Mutating a nanobody against the outer-membrane lipoprotein carrier protein

The target was the outer-membrane lipoprotein carrier protein, with this sequence: MKKFLFSLCLLSSTVLASPQSELTERLNQNAGFEAGFTQKVLSPEGDVLMQGEGDVKILRPNLFRWHTQTPDENLLVTDGNTLWYYNPFVEQVTLMGLEKATTQTPFVLLTRNKASDWDNYSVSQNGDAFTVSPKADSAVKSEFIVRIQENGKVTGFSVVEQDGQRSDFDFTKFEAKKPAKDNFTFAIPDGVDIDDQR

The starting nanobody, numbered sequentially along its chain, was: QVQLVESGGGLVQAGGSLRLSCAASGSIFGIKAMGWYRQAPGKQRELVAAIYSDGSTDYADSVKGRFTISRDNAKNTVYLQMNSLKPGDTAVYYCNLRAKDFYFDVNYWGQGTQVTVSS

In silico complex, binder last:
Amino acid sequence: MKKFLFSLCLLSSTVLASPQSELTERLNQNAGFEAGFTQKVLSPEGDVLMQGEGDVKILRPNLFRWHTQTPDENLLVTDGNTLWYYNPFVEQVTLMGLEKATTQTPFVLLTRNKASDWDNYSVSQNGDAFTVSPKADSAVKSEFIVRIQENGKVTGFSVVEQDGQRSDFDFTKFEAKKPAKDNFTFAIPDGVDIDDQR
Amino acid sequence: QVQLVESGGGLVQAGGSLRLSCAASGSIFGIKAMGWYRQAPGKQRELVAAIYSDGSTDYADSVKGRFTISRDNAKNTVYLQMNSLKPGDTAVYYCNLRAKDFYFDVNYWGQGTQVTVSS
Repeated sequence: MKKFLFSLCLLSSTVLASPQSELTERLNQNAGFEAGFTQKVLSPEGDVLMQGEGDVKILRPNLFRWHTQTPDENLLVTDGNTLWYYNPFVEQVTLMGLEKATTQTPFVLLTRNKASDWDNYSVSQNGDAFTVSPKADSAVKSEFIVRIQENGKVTGFSVVEQDGQRSDFDFTKFEAKKPAKDNFTFAIPDGVDIDDQR
Repeated sequence: QVQLVESGGGLVQAGGSLRLSCAASGSIFGIKAMGWYRQAPGKQRELVAAIYSDGSTDYADSVKGRFTISRDNAKNTVYLQMNSLKPGDTAVYYCNLRAKDFYFDVNYWGQGTQVTVSS
């Protein structure tokens, strides 16, 4: 009789997804979303270096629009093949292939939907916070923290640089929806300098 | 917003010297390089000299031994000492700053300063 009670407890304790599988499942709850965000850039000592705000649109797989409005406007857009980074103040656009861009902009991982997308990372979990650490030989040296609820609501994320500088993004007005695909294209304005790194 | 202000251009006779200055202001993170480019009428903009974050320098072949780039880190200011000037050095000289912006490298440009070398 005592052994059958322990068997019930073991069944209860053996139903745990890995942190990587849980993160993937939560991300896949929604095909896409829109949100506002606030940003803080923190020194390694915890001093606020910069604050900003903007909005984000995501449509899985691999479609991403990130619009920073303050303090300095910029626009990051990908159509799943090309990534555009537009800085209107300097009138410059940078073009990059999506695979190279992923190593430089780890938050593009929010658009991924396959378990294999995480093969080069170690994922740990503390509640709704998932820490995504690149493996030792990765070209990416930044740590990435995603805050995502069981229902797939992304509440924010953080990027921790090798020197300890930290960027914290808090999402506001989160809406699970499929943004129209024309949000994920970019027409290069006349007269901008093009830095094509594809 | 990052801004670059050049000064020190002007008219000089061949064999003379000029010192260009470029001060960078604004919120600047992750400076990779500062330097000078020049553009003569009808020509492409070309690198003159660069100084990198590790202190190493790079010069166009046409100015080696005559021009010296230096930087004052405390002021985010780059200098170009131009000695033994030739009429072929006549151009608009542009300050350039390459820095990290978000997760990308961005090039900032000054408005340019005219250098005219008379024979």

Every structure and binding outcome here came from computer prediction rather than measurement.

The first round combined V106Y and Y108F in the binder's CDR3 loop, and gave a poorer predicted binder. V106 had rested against target Y85, while Y108 had only grazed target N87 and V90. The variant could not be placed reliably on the target, so there were no new contacts to read. Tyrosine may have been too bulky at 106, but the two mutations could not be separated.

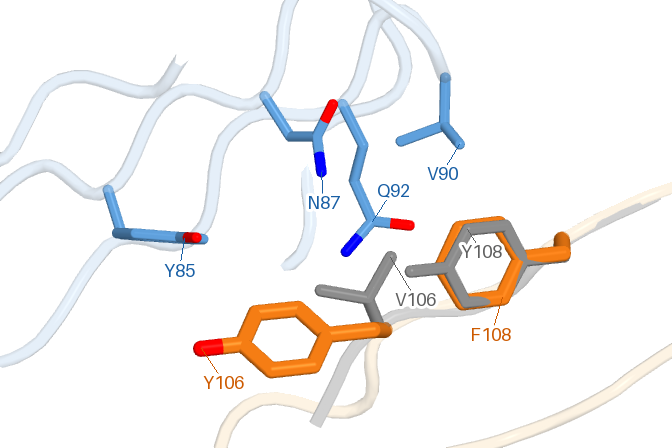
V106Y and Y108F on the earlier pose near target Y85, N87 and V90, with old side chains gray, new ones orange and target residues blue. Here and below, any dashes link polar atoms that lie close in one sampled model; a bond that most other predictions lack is treated as absent in the text.

Next came F104W with N107Y, also in CDR3, and this too was a poorer predicted binder. Binder F104 had sat among target L76, L83, M96 and T105, a largely hydrophobic patch, and binder N107 had made a backbone hydrogen bond to target Q92. Both replacements were larger, so crowding was a possibility, though no dependable pose emerged.

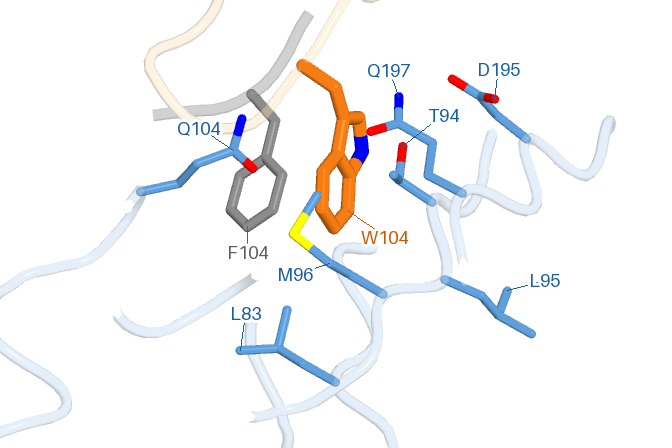
F104W on the earlier pose, near target L83, T94 and M96.

With F102L and N107H, the nanobody was neither a better nor a poorer predicted binder. Binder F102 had lain against target W66, F107 and F169. Leucine kept W66 and F169 and traded F107 for L76, which suggested that this hydrophobic site did not require a ring. Binder H107 hydrogen-bonded to target Q197 in place of Q92. New contacts elsewhere, including a salt bridge from binder R45 to target D193, brought no net gain, and the starting design remained the running best.

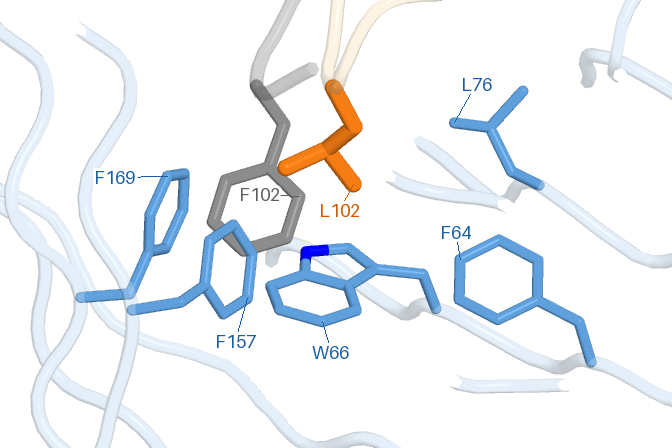
F102L near target W66, L76 and F169, with the old binder laid onto the new pose.

Round four, V106S with N107T, produced a poorer predicted binder. Its position on the target was uncertain. Serine offers little nonpolar surface to a ring like target Y85, where the valine had rested, although threonine at binder position 107 could equally have been responsible.

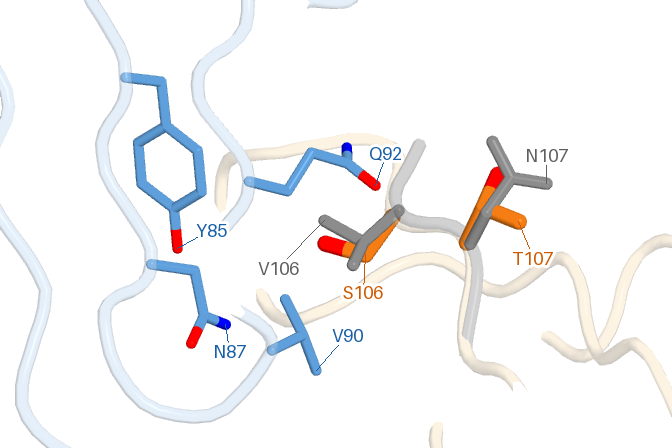
V106S and N107T on the earlier pose, near target Y85 and Q92.

Y103K and F104S together made a poorer predicted binder. In CDR3, Y103 had lain against target T105, F107 and V159, next to the patch occupied by binder F104. No convincing complex was found. Exchanging two rings for a charge and a small hydroxyl probably left little to bury against this greasy surface.

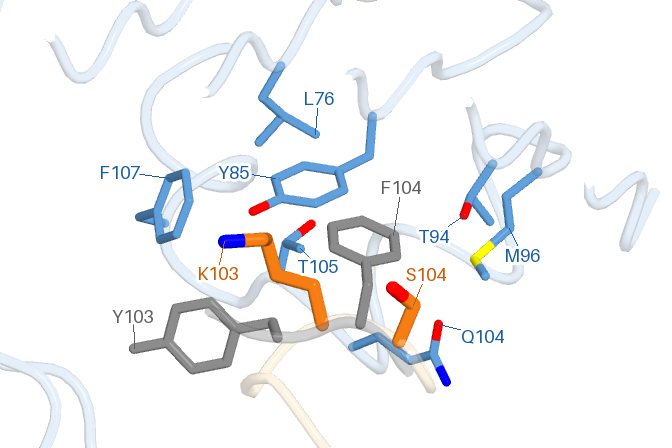
Y103K and F104S on the earlier pose, near target L76, M96, T105 and F107.

The same positions then became Y103H and F104W, and the result was a poorer predicted binder. Both residues were still aromatic, yet the placement was unreliable, so rings alone were apparently not enough. Tryptophan at 104 had now fared badly twice, though never on its own.

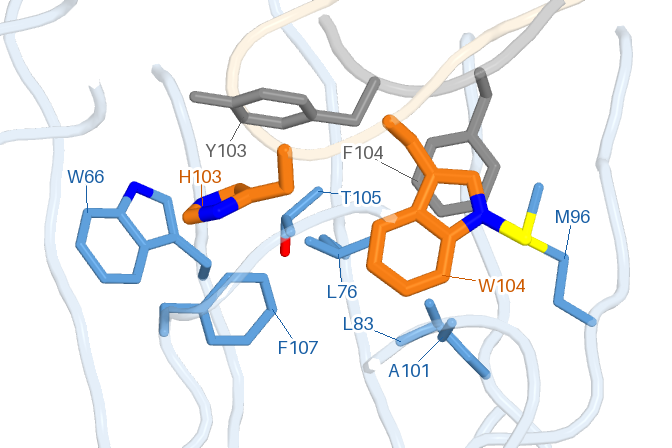
Y103H and F104W near target L76, L83, M96 and F107.

In round seven, F104L and N107E yielded a poorer predicted binder. Leucine preserved the hydrophobic character of binder position 104, while glutamate put a negative charge on the residue that had bonded to target Q92. Without a trustworthy pose, neither could be singled out.

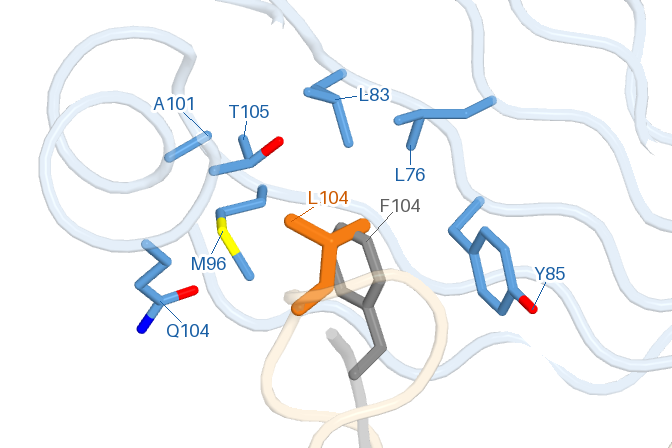
F104L near target L76, L83 and M96.

A variant carrying R98N and K100Y in CDR3 was likewise a poorer predicted binder, with no settled placement. Binder R98 had made no lasting contact, and K100 had only brushed target E161. Those contacts explained little, although losing two positive charges may have mattered near an acidic residue.

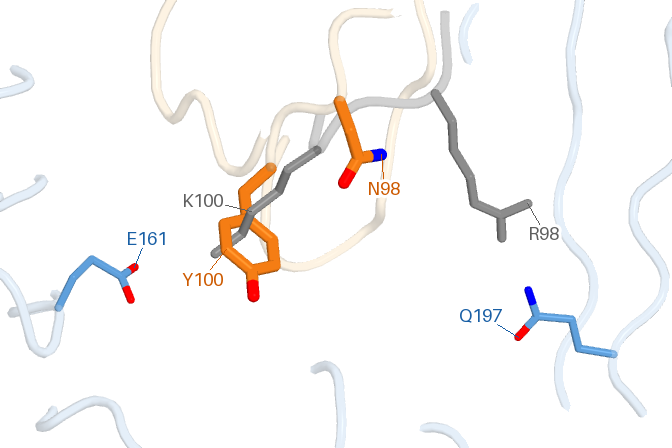
R98N and K100Y near target E161 and Q197.

A99Q and D105G followed, giving a poorer predicted binder that could not be positioned with confidence. Binder A99 had no consistent partner, and D105 lay just within reach of target T94. The contacts gave no reason for the outcome, but a longer side chain and a flexible glycine might have altered the shape of CDR3.

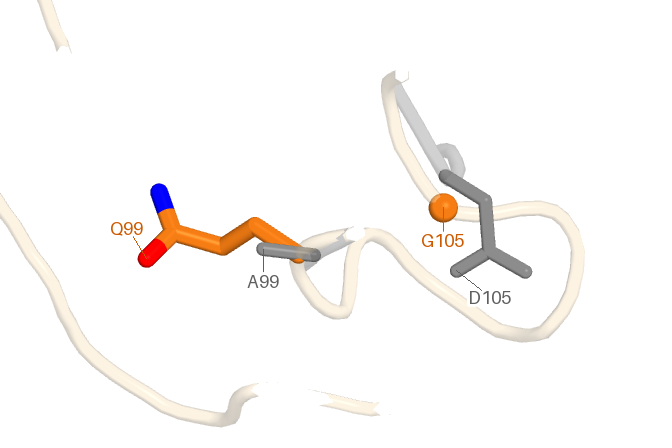
A99Q and D105G on the earlier pose, with no target residue close enough to draw.

Round ten brought Y103W and Y108F, and a better predicted binder. Binder W103 kept target T105 and F107 but lost V159. Binder F108, without the tyrosine hydroxyl, settled against target Y85, a plausible gain in ring-to-ring packing. Backbone hydrogen bonds also appeared from binder S27 to target D72 and from binder W109 to target Q92, while binder F102 lost target F107. The pair entered the running best. Since Y108F was acceptable here, V106Y became the likelier cause of the first round's result.

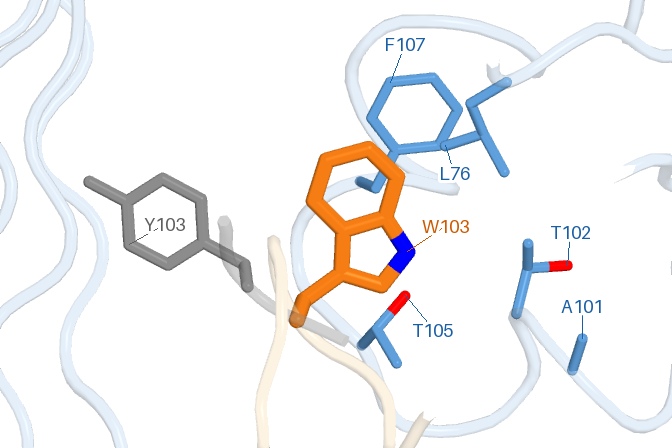
Y103W near target T105 and F107, with the old binder laid onto the new pose.

On that background, W103F with V106I was a better predicted binder again, and became the running best. Binder F103 held target T105 and F107 and also reached P106, F157 and V159, as though the smaller, wholly nonpolar ring fitted more snugly. Binder I106, one carbon larger than valine, kept target Y85 and extended to M96. Binder F102 regained target F107, though binder S27 lost its bond to target D72. Either mutation could have contributed.

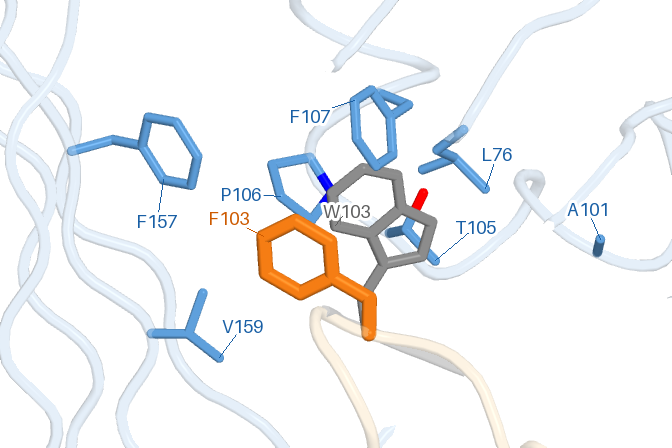
W103F among target T105, P106, F107, F157 and V159.

Round twelve changed CDR1 with F29E and G30P, which left a poorer predicted binder. Binder F29 had covered target V41, L49, M50 and Q165, and G30 had skimmed Q165. Neither replacement kept a stable contact, and framework residue Q3 came away from target F89. Glutamate was probably a poor match for that mostly hydrophobic patch, and proline may have constrained the loop.

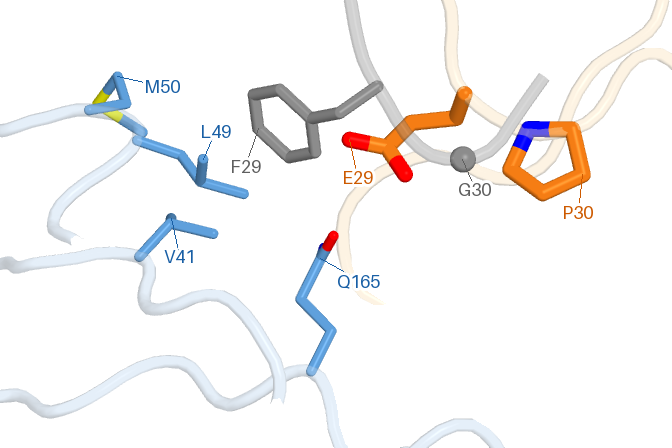
F29E and G30P near target V41, L49, M50 and Q165.

S27H in CDR1 and F102M in CDR3 gave a better predicted binder, and both were carried forward. Binder S27 had been at the fringe of target M50, P71 and D72, whereas the larger histidine lay against M50 and P71. Binder M102 kept target W66 and L76 but gave up the phenylalanine's contacts with F107, F157 and F169. The histidine supplied the visible gain, although a benefit from methionine's flexibility could not be excluded.

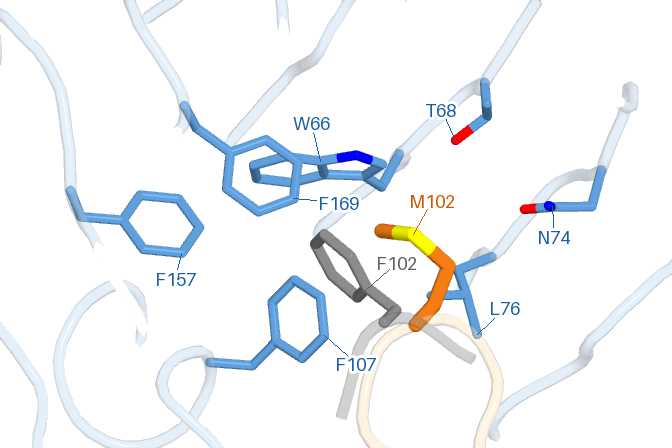
F102M near target W66, L76, F107, F157 and F169.

Then came G30R and F104L, and the nanobody was a far better predicted binder. Where glycine had held nothing, binder R30 lay along target E161 and Q165 and formed salt bridges with E161 and D163, a natural pairing for its positive charge. Binder L104 retained target L76, L83, A101 and F107, while shedding M96, T102 and T105. In the framework, Q1 gained hydrogen bonds to the backbone of target P71 and E73, and V2 met target D72, although binder N107 lost a hydrogen bond to target D195.

This became the running best. Arginine offered the clearest explanation, but was not tested alone. Leucine's acceptance here cast suspicion on N107E in round seven, though the background had changed since then.

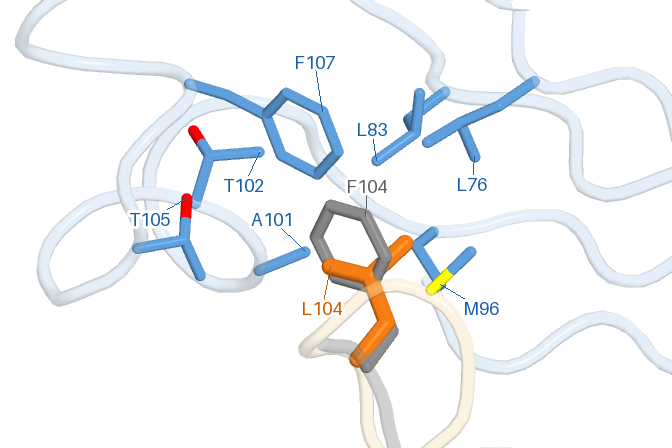
F104L among target L76, L83, A101 and F107.

R30Q with N107Y proved a poorer predicted binder. Neutral Q30 still touched target E161 but lost the salt bridges, consistent with charge mattering there. Binder N107 had been only loosely near target T94, D195 and Q197, and tyrosine's packing against Q197 did not make up the difference. Binder Q1 also lost its bond to target P71.

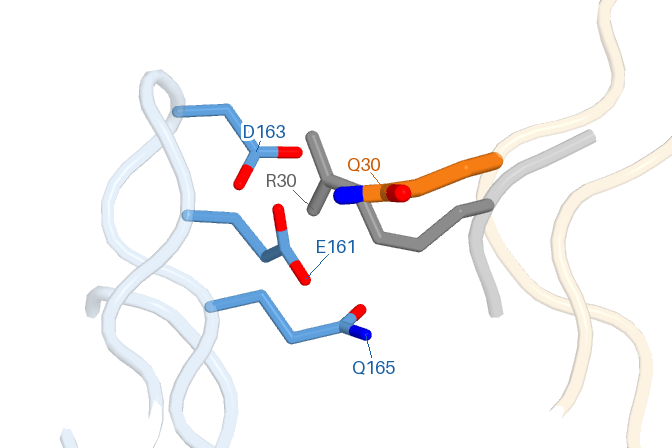
R30Q near target E161, D163 and Q165.

Introducing L104T and N107S made a far poorer predicted binder. The shorter, more polar T104 lost leucine's hold on target L76, L83 and F107, and merely grazed M96, A101 and T105. Binder S107 had the same faint contacts as asparagine, so the underfilled hydrophobic patch was the likelier cause. Binder Q1 also lost its bonds to target P71 and E73, and V2 left target D72.

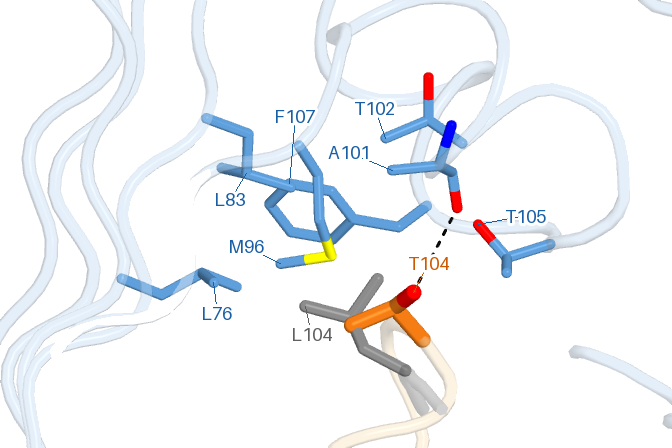
L104T near target L76, L83, M96 and F107.

Round seventeen paired G26H in CDR1 with N107D, and the outcome was a far poorer predicted binder. Binder G26 had brushed target D72, but histidine found no lasting partner, and binder Q1 lost its hold on target P71 and D72. Binder D107 made a backbone hydrogen bond to target Q92 while placing its negative charge near target D195. Repulsion there and a disturbed N-terminus may both have outweighed the gains, which included binder D101 bonding to target N74 and F108 meeting target N87 and V90.

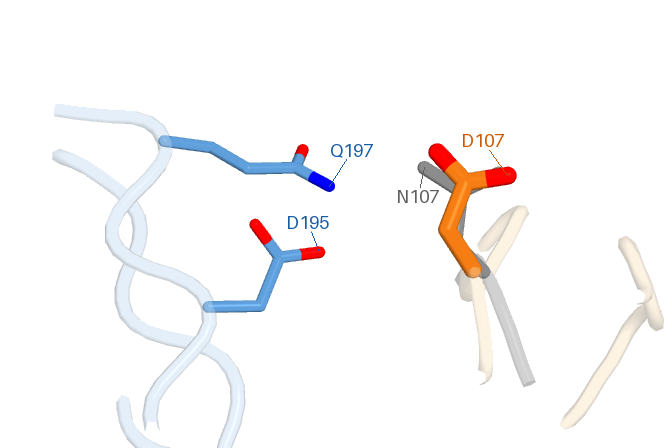
N107D near target D195 and Q197.

The overall best came from round fourteen and carried S27H, G30R, F102M, Y103F, F104L, V106I and Y108F. It was a far better predicted binder than the start, with a confidently modelled interface. Its sequence was: QVQLVESGGGLVQAGGSLRLSCAASGHIFRIKAMGWYRQAPGKQRELVAAIYSDGSTDYADSVKGRFTISRDNAKNTVYLQMNSLKPGDTAVYYCNLRAKDMFLDINFWGQGTQVTVSS

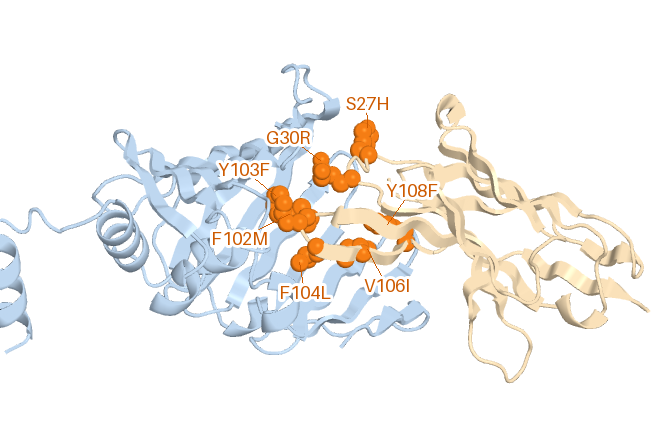
The final complex, with the target pale blue, the binder pale orange and side chains that differ from the start as orange spheres.

Above all, the predictions favored hydrophobic CDR3 side chains of suitable size. That meant methionine at 102 against target W66, phenylalanine at 103 against target F107, F157 and V159, and leucine at 104 against target L76 and L83. Binder I106 and F108 rested on target Y85, which also hydrogen-bonded to binder D101. In CDR1, the predictions favored histidine at 27 beside target M50, P71 and D72, and phenylalanine at 29 over target V41, L49 and M50. Positive charge suited the acidic edge, with binder R30 meeting target E161 and D163, and binder K100 also meeting E161. Framework residues Q1, V2 and Q3 added contacts around target D72 and F89.

Because every mutation came in a pair, the warnings were inferences. The predictions disfavored variants with small polar or charged residues in the hydrophobic sites, tryptophan at binder position 104, tyrosine at 106, or an acid at 107 near target D195, along with those that loosened the binder's N-terminus from the target.